Designing a nanobody against TonB from Odoribacteraceae

The target is TonB from Odoribacteraceae, possibly a single domain of it, a protein that energizes transport across the bacterial outer membrane. The site comprises a short helix, its flanking loops and a segment near the C terminus. All complexes described here are models, so structures and binding outcomes alike are computed rather than measured.

Target sequence: MSLFFLITLIFTFDQVHAIQKDKNIYSQEPYLYLNVDKLPRFKYKNMNVTDYLYSKMEWPNDLDGQFSMIVSFVVTKDGRVDNVKVEKSECDECNKEVIRVLMQMPGWKAGKVDNKNVDVKLYLPISFRLFDSSILPQ

Starting nanobody: QVQLQESGGGLVQAGGSLRLSCAASGNPELLNFVGWYRQAPGKEREFVAAIFNGGRTKYADSVKGRFTISRDNAKNTVYLQMNSLKPEDTAVYYCASGNGKYWGQGTQVTVSS

Residues are numbered sequentially along each chain, without an antibody numbering scheme. Each candidate is made from, and compared with, the best design so far, called the incumbent.

The first candidate, N27A in CDR1, is computed to be neutral. Asn27 hydrogen-bonds to the backbone of target Lys45, whereas alanine rests against target Met47. The polar contact seems dispensable, or compensated, and the starting design remains the incumbent.

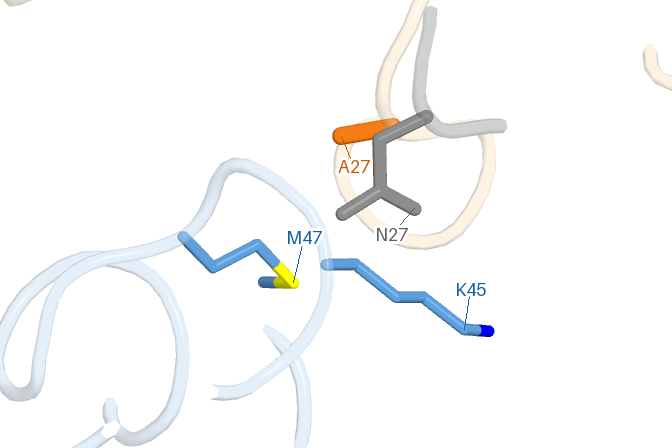
N27A beside target Lys45 and Met47, with the old side chain gray, the new one orange and target residues blue. These views use one predicted model apiece and draw its polar contacts as dashes; the text goes by what most predictions agree on, which may be fewer bonds.

Also in CDR1, N32H is computed to be unfavorable. Asn32 both lies against target Ser55 and hydrogen-bonds to its backbone. Histidine keeps only the packing, and binder Asn53 loses its bond to the backbone of target Lys56. The ring probably fits this exposed stretch of main chain less well than an amide.

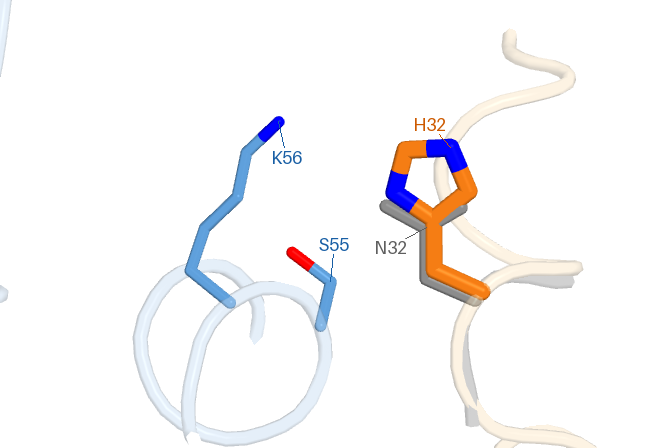
N32H with target Ser55 and Lys56.

The CDR3 swap G98L is computed to be favorable and becomes the incumbent. Glycine only grazes the target, while leucine settles against Ser55 on the target's helix. Binder Asn99 trades its hydrogen bond with target Asp51 for bonds to target Tyr54 and the Arg129 backbone. Leucine plausibly fills vacant space, though this rearrangement may also contribute.

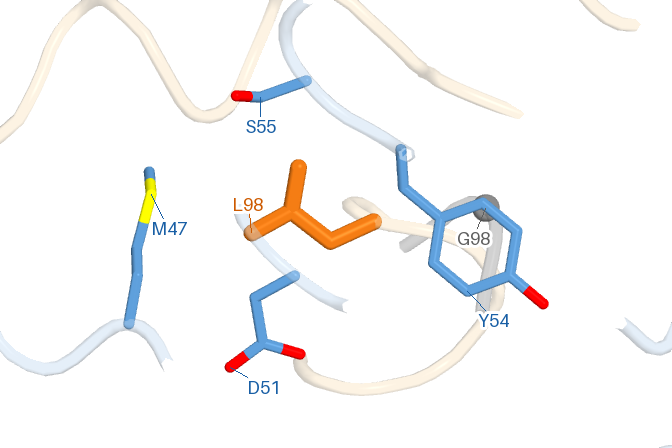
G98L with target Met47, Asp51, Tyr54 and Ser55.

For K58R in CDR2, the computed effect is neutral. Arginine preserves lysine's contact with target Phe131, reaches target Asp62 and Leu63, and hydrogen-bonds to the Leu63 backbone. These additions bring no evident gain, so lysine stays.

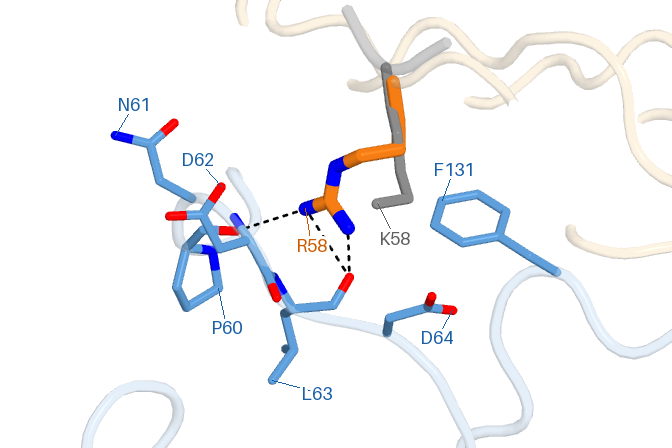
K58R with target Asp62, Leu63 and Phe131.

L98Q is computed to be strongly unfavorable. Glutamine leaves target Ser55 for target Tyr54 and Phe131, and binder Asn99 loses its bond to that tyrosine. Placing a polar amide among aromatic rings without a hydrogen-bond partner is a likely cost.

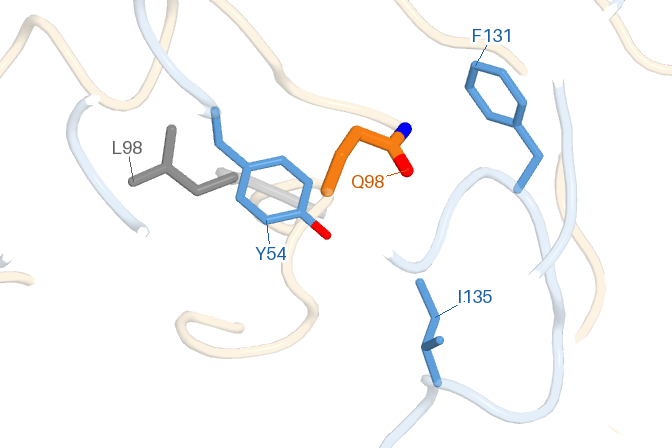
L98Q with target Tyr54, Phe131 and Ile135, the old binder laid onto the new pose.

Together, A50F in CDR2 and G100M in CDR3 are computed to be unfavorable. Phenylalanine touches target Phe131, as alanine does, and methionine reaches target Leu136, where glycine has no stable contact. Meanwhile, binder Phe33 and Trp103 lose those same partners, respectively. The added bulk may simply displace existing contacts, but neither swap can be blamed alone.

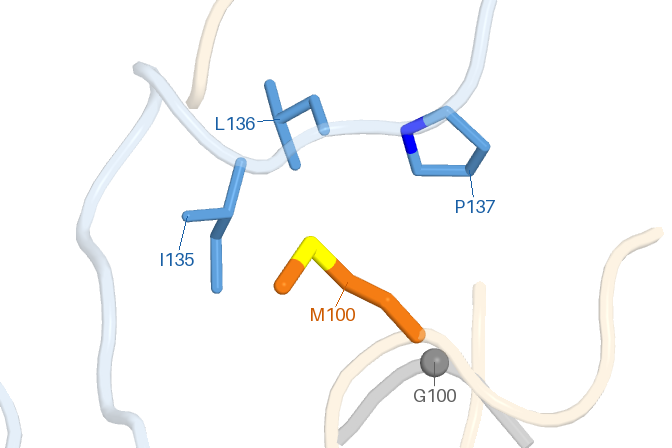
G100M with target Ile135, Leu136 and Pro137.

The conservative swap L98I is computed to be unfavorable. Isoleucine meets target Tyr54 instead of Ser55, with no other contacts changing. Since the two side chains are isomers, shape appears to matter here beyond hydrophobicity.

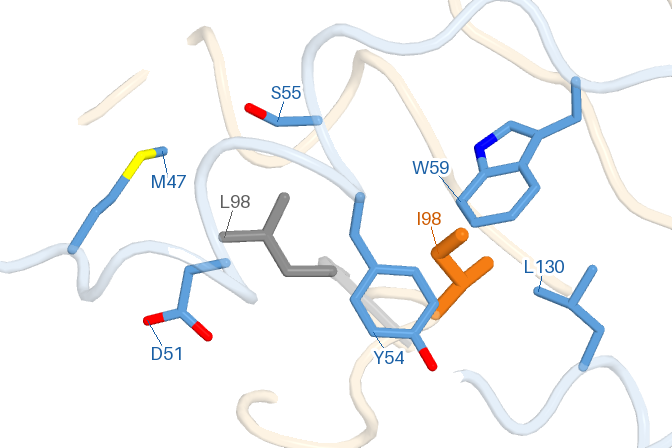
L98I with target Asp51, Tyr54 and Ser55.

A candidate combining E29D in CDR1 with N99W in CDR3 is computed to be strongly unfavorable. Aspartate retains glutamate's salt bridges to target Lys45 and Lys56 and its hydrogen bond to target Tyr44, but no longer lies against that ring. Tryptophan spreads over target Tyr54 and Arg129 through Phe131, giving up asparagine's bond to Tyr54, while binder Phe33 loses target Leu130. Either the shortened acid or crowding by the indole could be responsible.

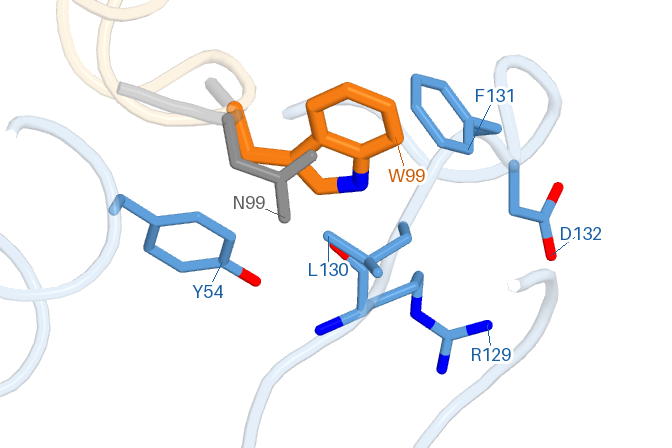
N99W with target Tyr54, Arg129, Leu130 and Phe131.

With L98V, the change is computed to be unfavorable. Valine, like isoleucine, contacts target Tyr54 in place of Ser55, and binder Phe33 loses target Leu130 and Phe131. Both residues branch at the beta carbon, which may prevent them from reaching along the helix as leucine does.

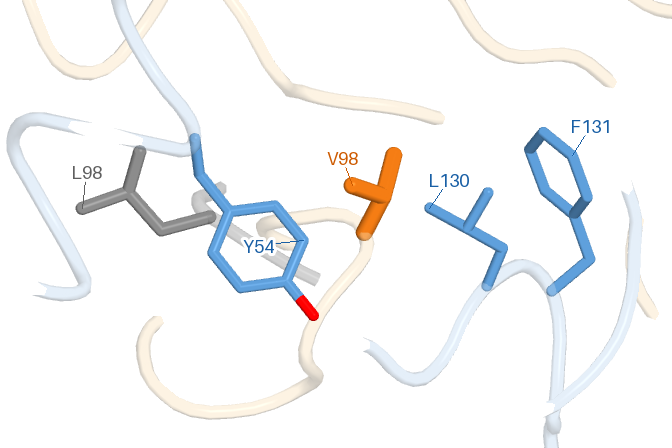
L98V with target Tyr54, Leu130 and Phe131, the old binder laid onto the new pose.

K58P is computed to be unfavorable. Proline still touches target Phe131, though binder Trp103 loses target Leu136. The local contacts explain little; since lysine and arginine are both tolerated, proline may strain the backbone or remove a useful charge.

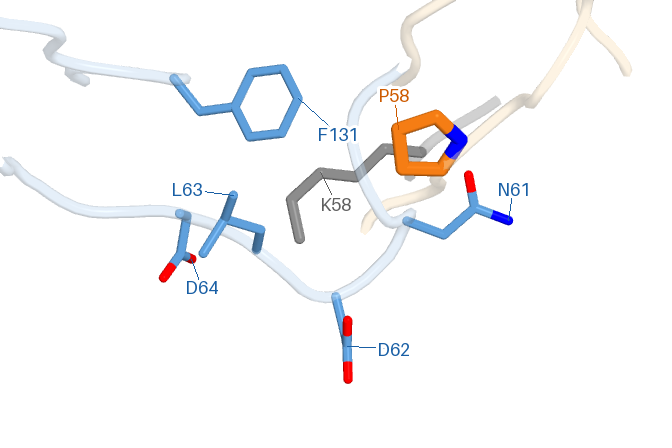
K58P with target Asp62, Leu63 and Phe131.

The pairing of N32T and N99F is computed to be strongly unfavorable. Threonine keeps the bond to the target's Ser55 backbone but loses asparagine's packing. Phenylalanine lies among target Tyr54, Trp59 and Leu130 and cannot make the hydrogen bonds of Asn99. Binder Glu29 also parts from target Tyr44. An aromatic residue at 99 again accompanies a large decline, although again with a second swap present.

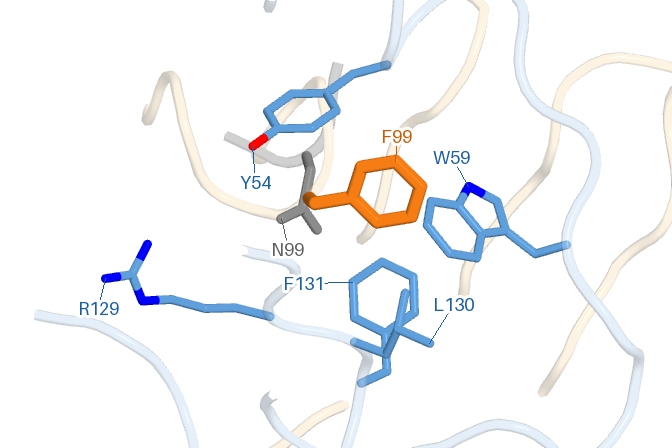
N99F with target Tyr54, Trp59 and Leu130.

A50G with the CDR3 swap Y102R is computed to be strongly unfavorable. Glycine gives up alanine's contact with target Phe131, and arginine finds no lasting partner where tyrosine brushes target Asn46. The whole binder shifts, with its Asn32 bonding to the backbone of target Tyr54 and Met57 instead of Ser55. Losing support beside Phe131 may unseat it, but the swaps are not separated here.

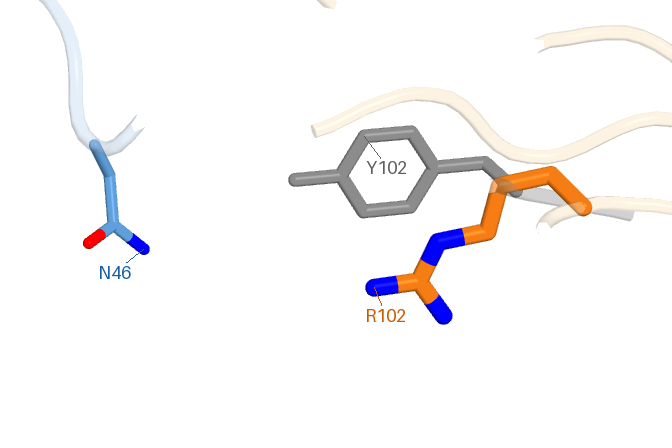
Y102R with target Asn46.

Combining F33L in CDR1 with L98Y is computed to be strongly unfavorable. Unlike Phe33, the smaller leucine misses target Leu130 and Phe131, keeping Tyr54 and gaining Trp59. Tyrosine at 98 retains target Ser55 and extends to Met47, Asp51 and Tyr54, while binder Asn99 loses its bond to the last of these. Touching Ser55, or more of the helix, is evidently not sufficient in this combination.

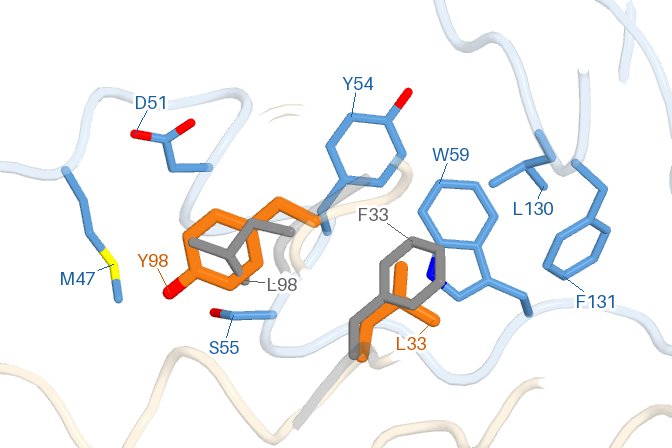
F33L and L98Y with target Met47, Asp51, Tyr54, Ser55, Trp59, Leu130 and Phe131.

On its own, E29Q is computed to be unfavorable. Glutamine hydrogen-bonds to target Lys56 and touches target Met47, but forfeits glutamate's salt bridges and its hold on target Tyr44. As the side chains are similar in size, the negative charge probably matters between the target's lysines.

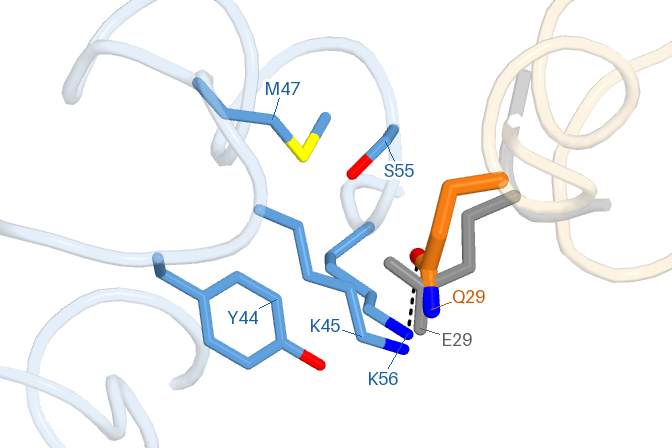
E29Q with target Tyr44, Lys45, Met47 and Lys56.

N32S is computed to be unfavorable. Serine hydrogen-bonds to the target's Ser55 backbone but, like threonine, lacks the packing. Histidine has the opposite deficit, suggesting that asparagine suits this position because it supplies both.

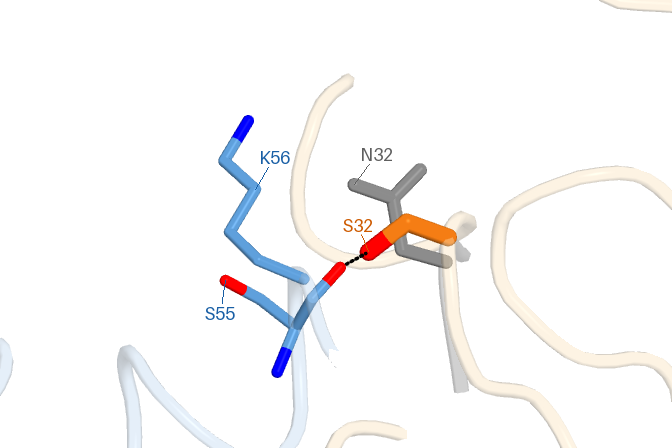
N32S with target Ser55 and Lys56.

The candidate carrying L30F in CDR1 and N99G in CDR3 is computed to be favorable, and both swaps enter the incumbent. Leu30 has no persistent contact, whereas phenylalanine lies across target Met47 and Asp51. Glycine abandons the hydrogen bonds of Asn99 and only skims target Arg129 and Phe131. Binder Leu98 gains target Asp51, and binder Phe33 gains target Trp59 while losing Tyr54. The new ring, the room freed at 99, or both may account for the gain.

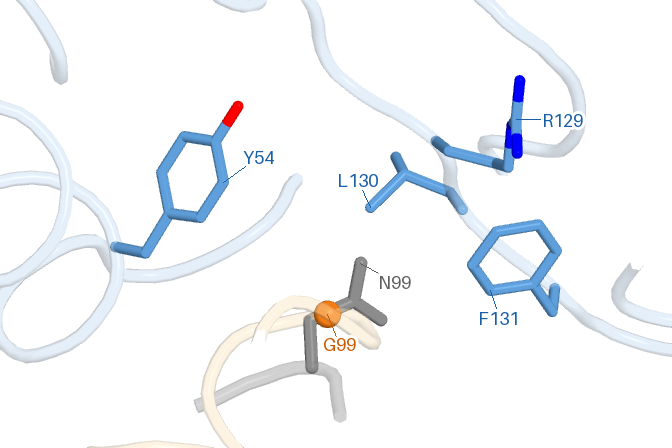
N99G with target Tyr54, Arg129 and Phe131.

Tested alone on this incumbent, Y102R is computed to be unfavorable. Binder Tyr102 now rests against target Asp51 and hydrogen-bonds to it. Arginine substitutes a salt bridge, and binder Lys101 loses its bond to target Thr50. With Lys101 already paired to Asp51, another positive charge may be worth less than the ring.

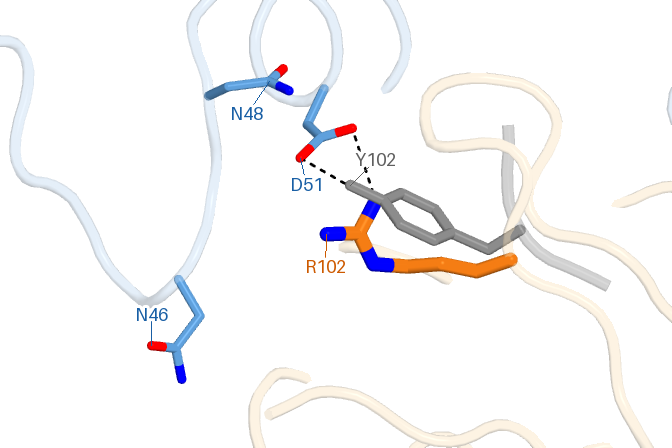
Y102R with target Asn46, Asn48 and Asp51.

F33Y is computed to be unfavorable. The binder's ring leaves target Trp59 for Tyr54 and Leu130, and its added hydroxyl gains no hydrogen bond to the target. Binder Lys101 also exchanges its bond to target Thr50 for one to Asn48. An unsatisfied polar group in this hydrophobic patch is a plausible explanation.

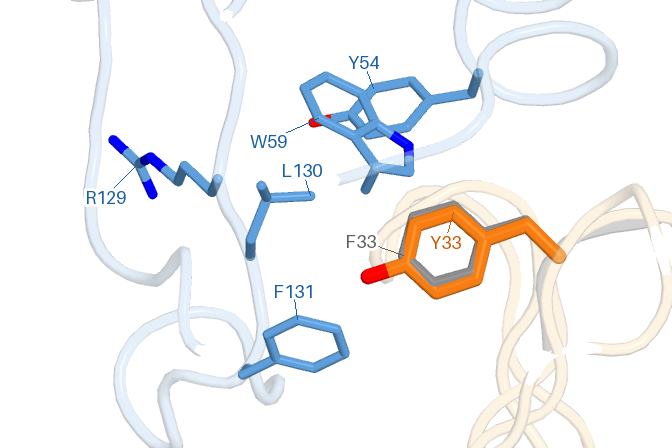
F33Y with target Tyr54, Trp59 and Leu130.

The best design overall therefore carries L30F, G98L and N99G. It is computed to be far more favorable than the start, although its modeled interface is only moderately confident.

Final nanobody: QVQLQESGGGLVQAGGSLRLSCAASGNPEFLNFVGWYRQAPGKEREFVAAIFNGGRTKYADSVKGRFTISRDNAKNTVYLQMNSLKPEDTAVYYCASLGGKYWGQGTQVTVSS

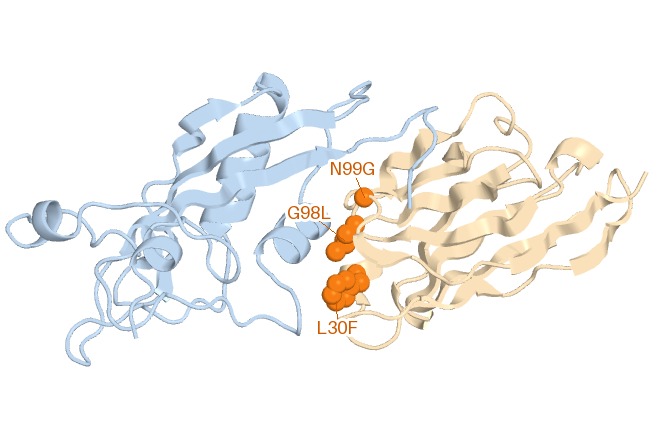
The final complex, with the target pale blue, the binder pale orange and side chains that differ from the start as orange spheres.

The predictions favor a binder that covers the target's helix with well-fitted nonpolar side chains: leucine at 98 against Asp51, Tyr54 and Ser55, and phenylalanine at 30 against Met47 and Asp51, the latter tested only alongside glycine at 99. They favor glutamate at 29 between target Lys45 and Lys56, asparagine at 32 against target Ser55, and tyrosine at 102 joining binder Lys101 at target Asp51. Binder Phe33 and Phe52 meet target Trp59, while the framework's Tyr37, Phe47 and Trp103 cover target Phe131 and Leu136, though of these only position 33 is varied. Position 27 tolerates alanine, and 58 arginine.

The predictions argue against polar or beta-branched residues at 98, removing the charge at 29, tyrosine at 33, proline at 58 and arginine at 102. On the weaker evidence of paired swaps, they also discourage aromatic bulk at 98 or 99 and replacing Ala50. At this site, fit appears to count for more than the sheer extent of contact.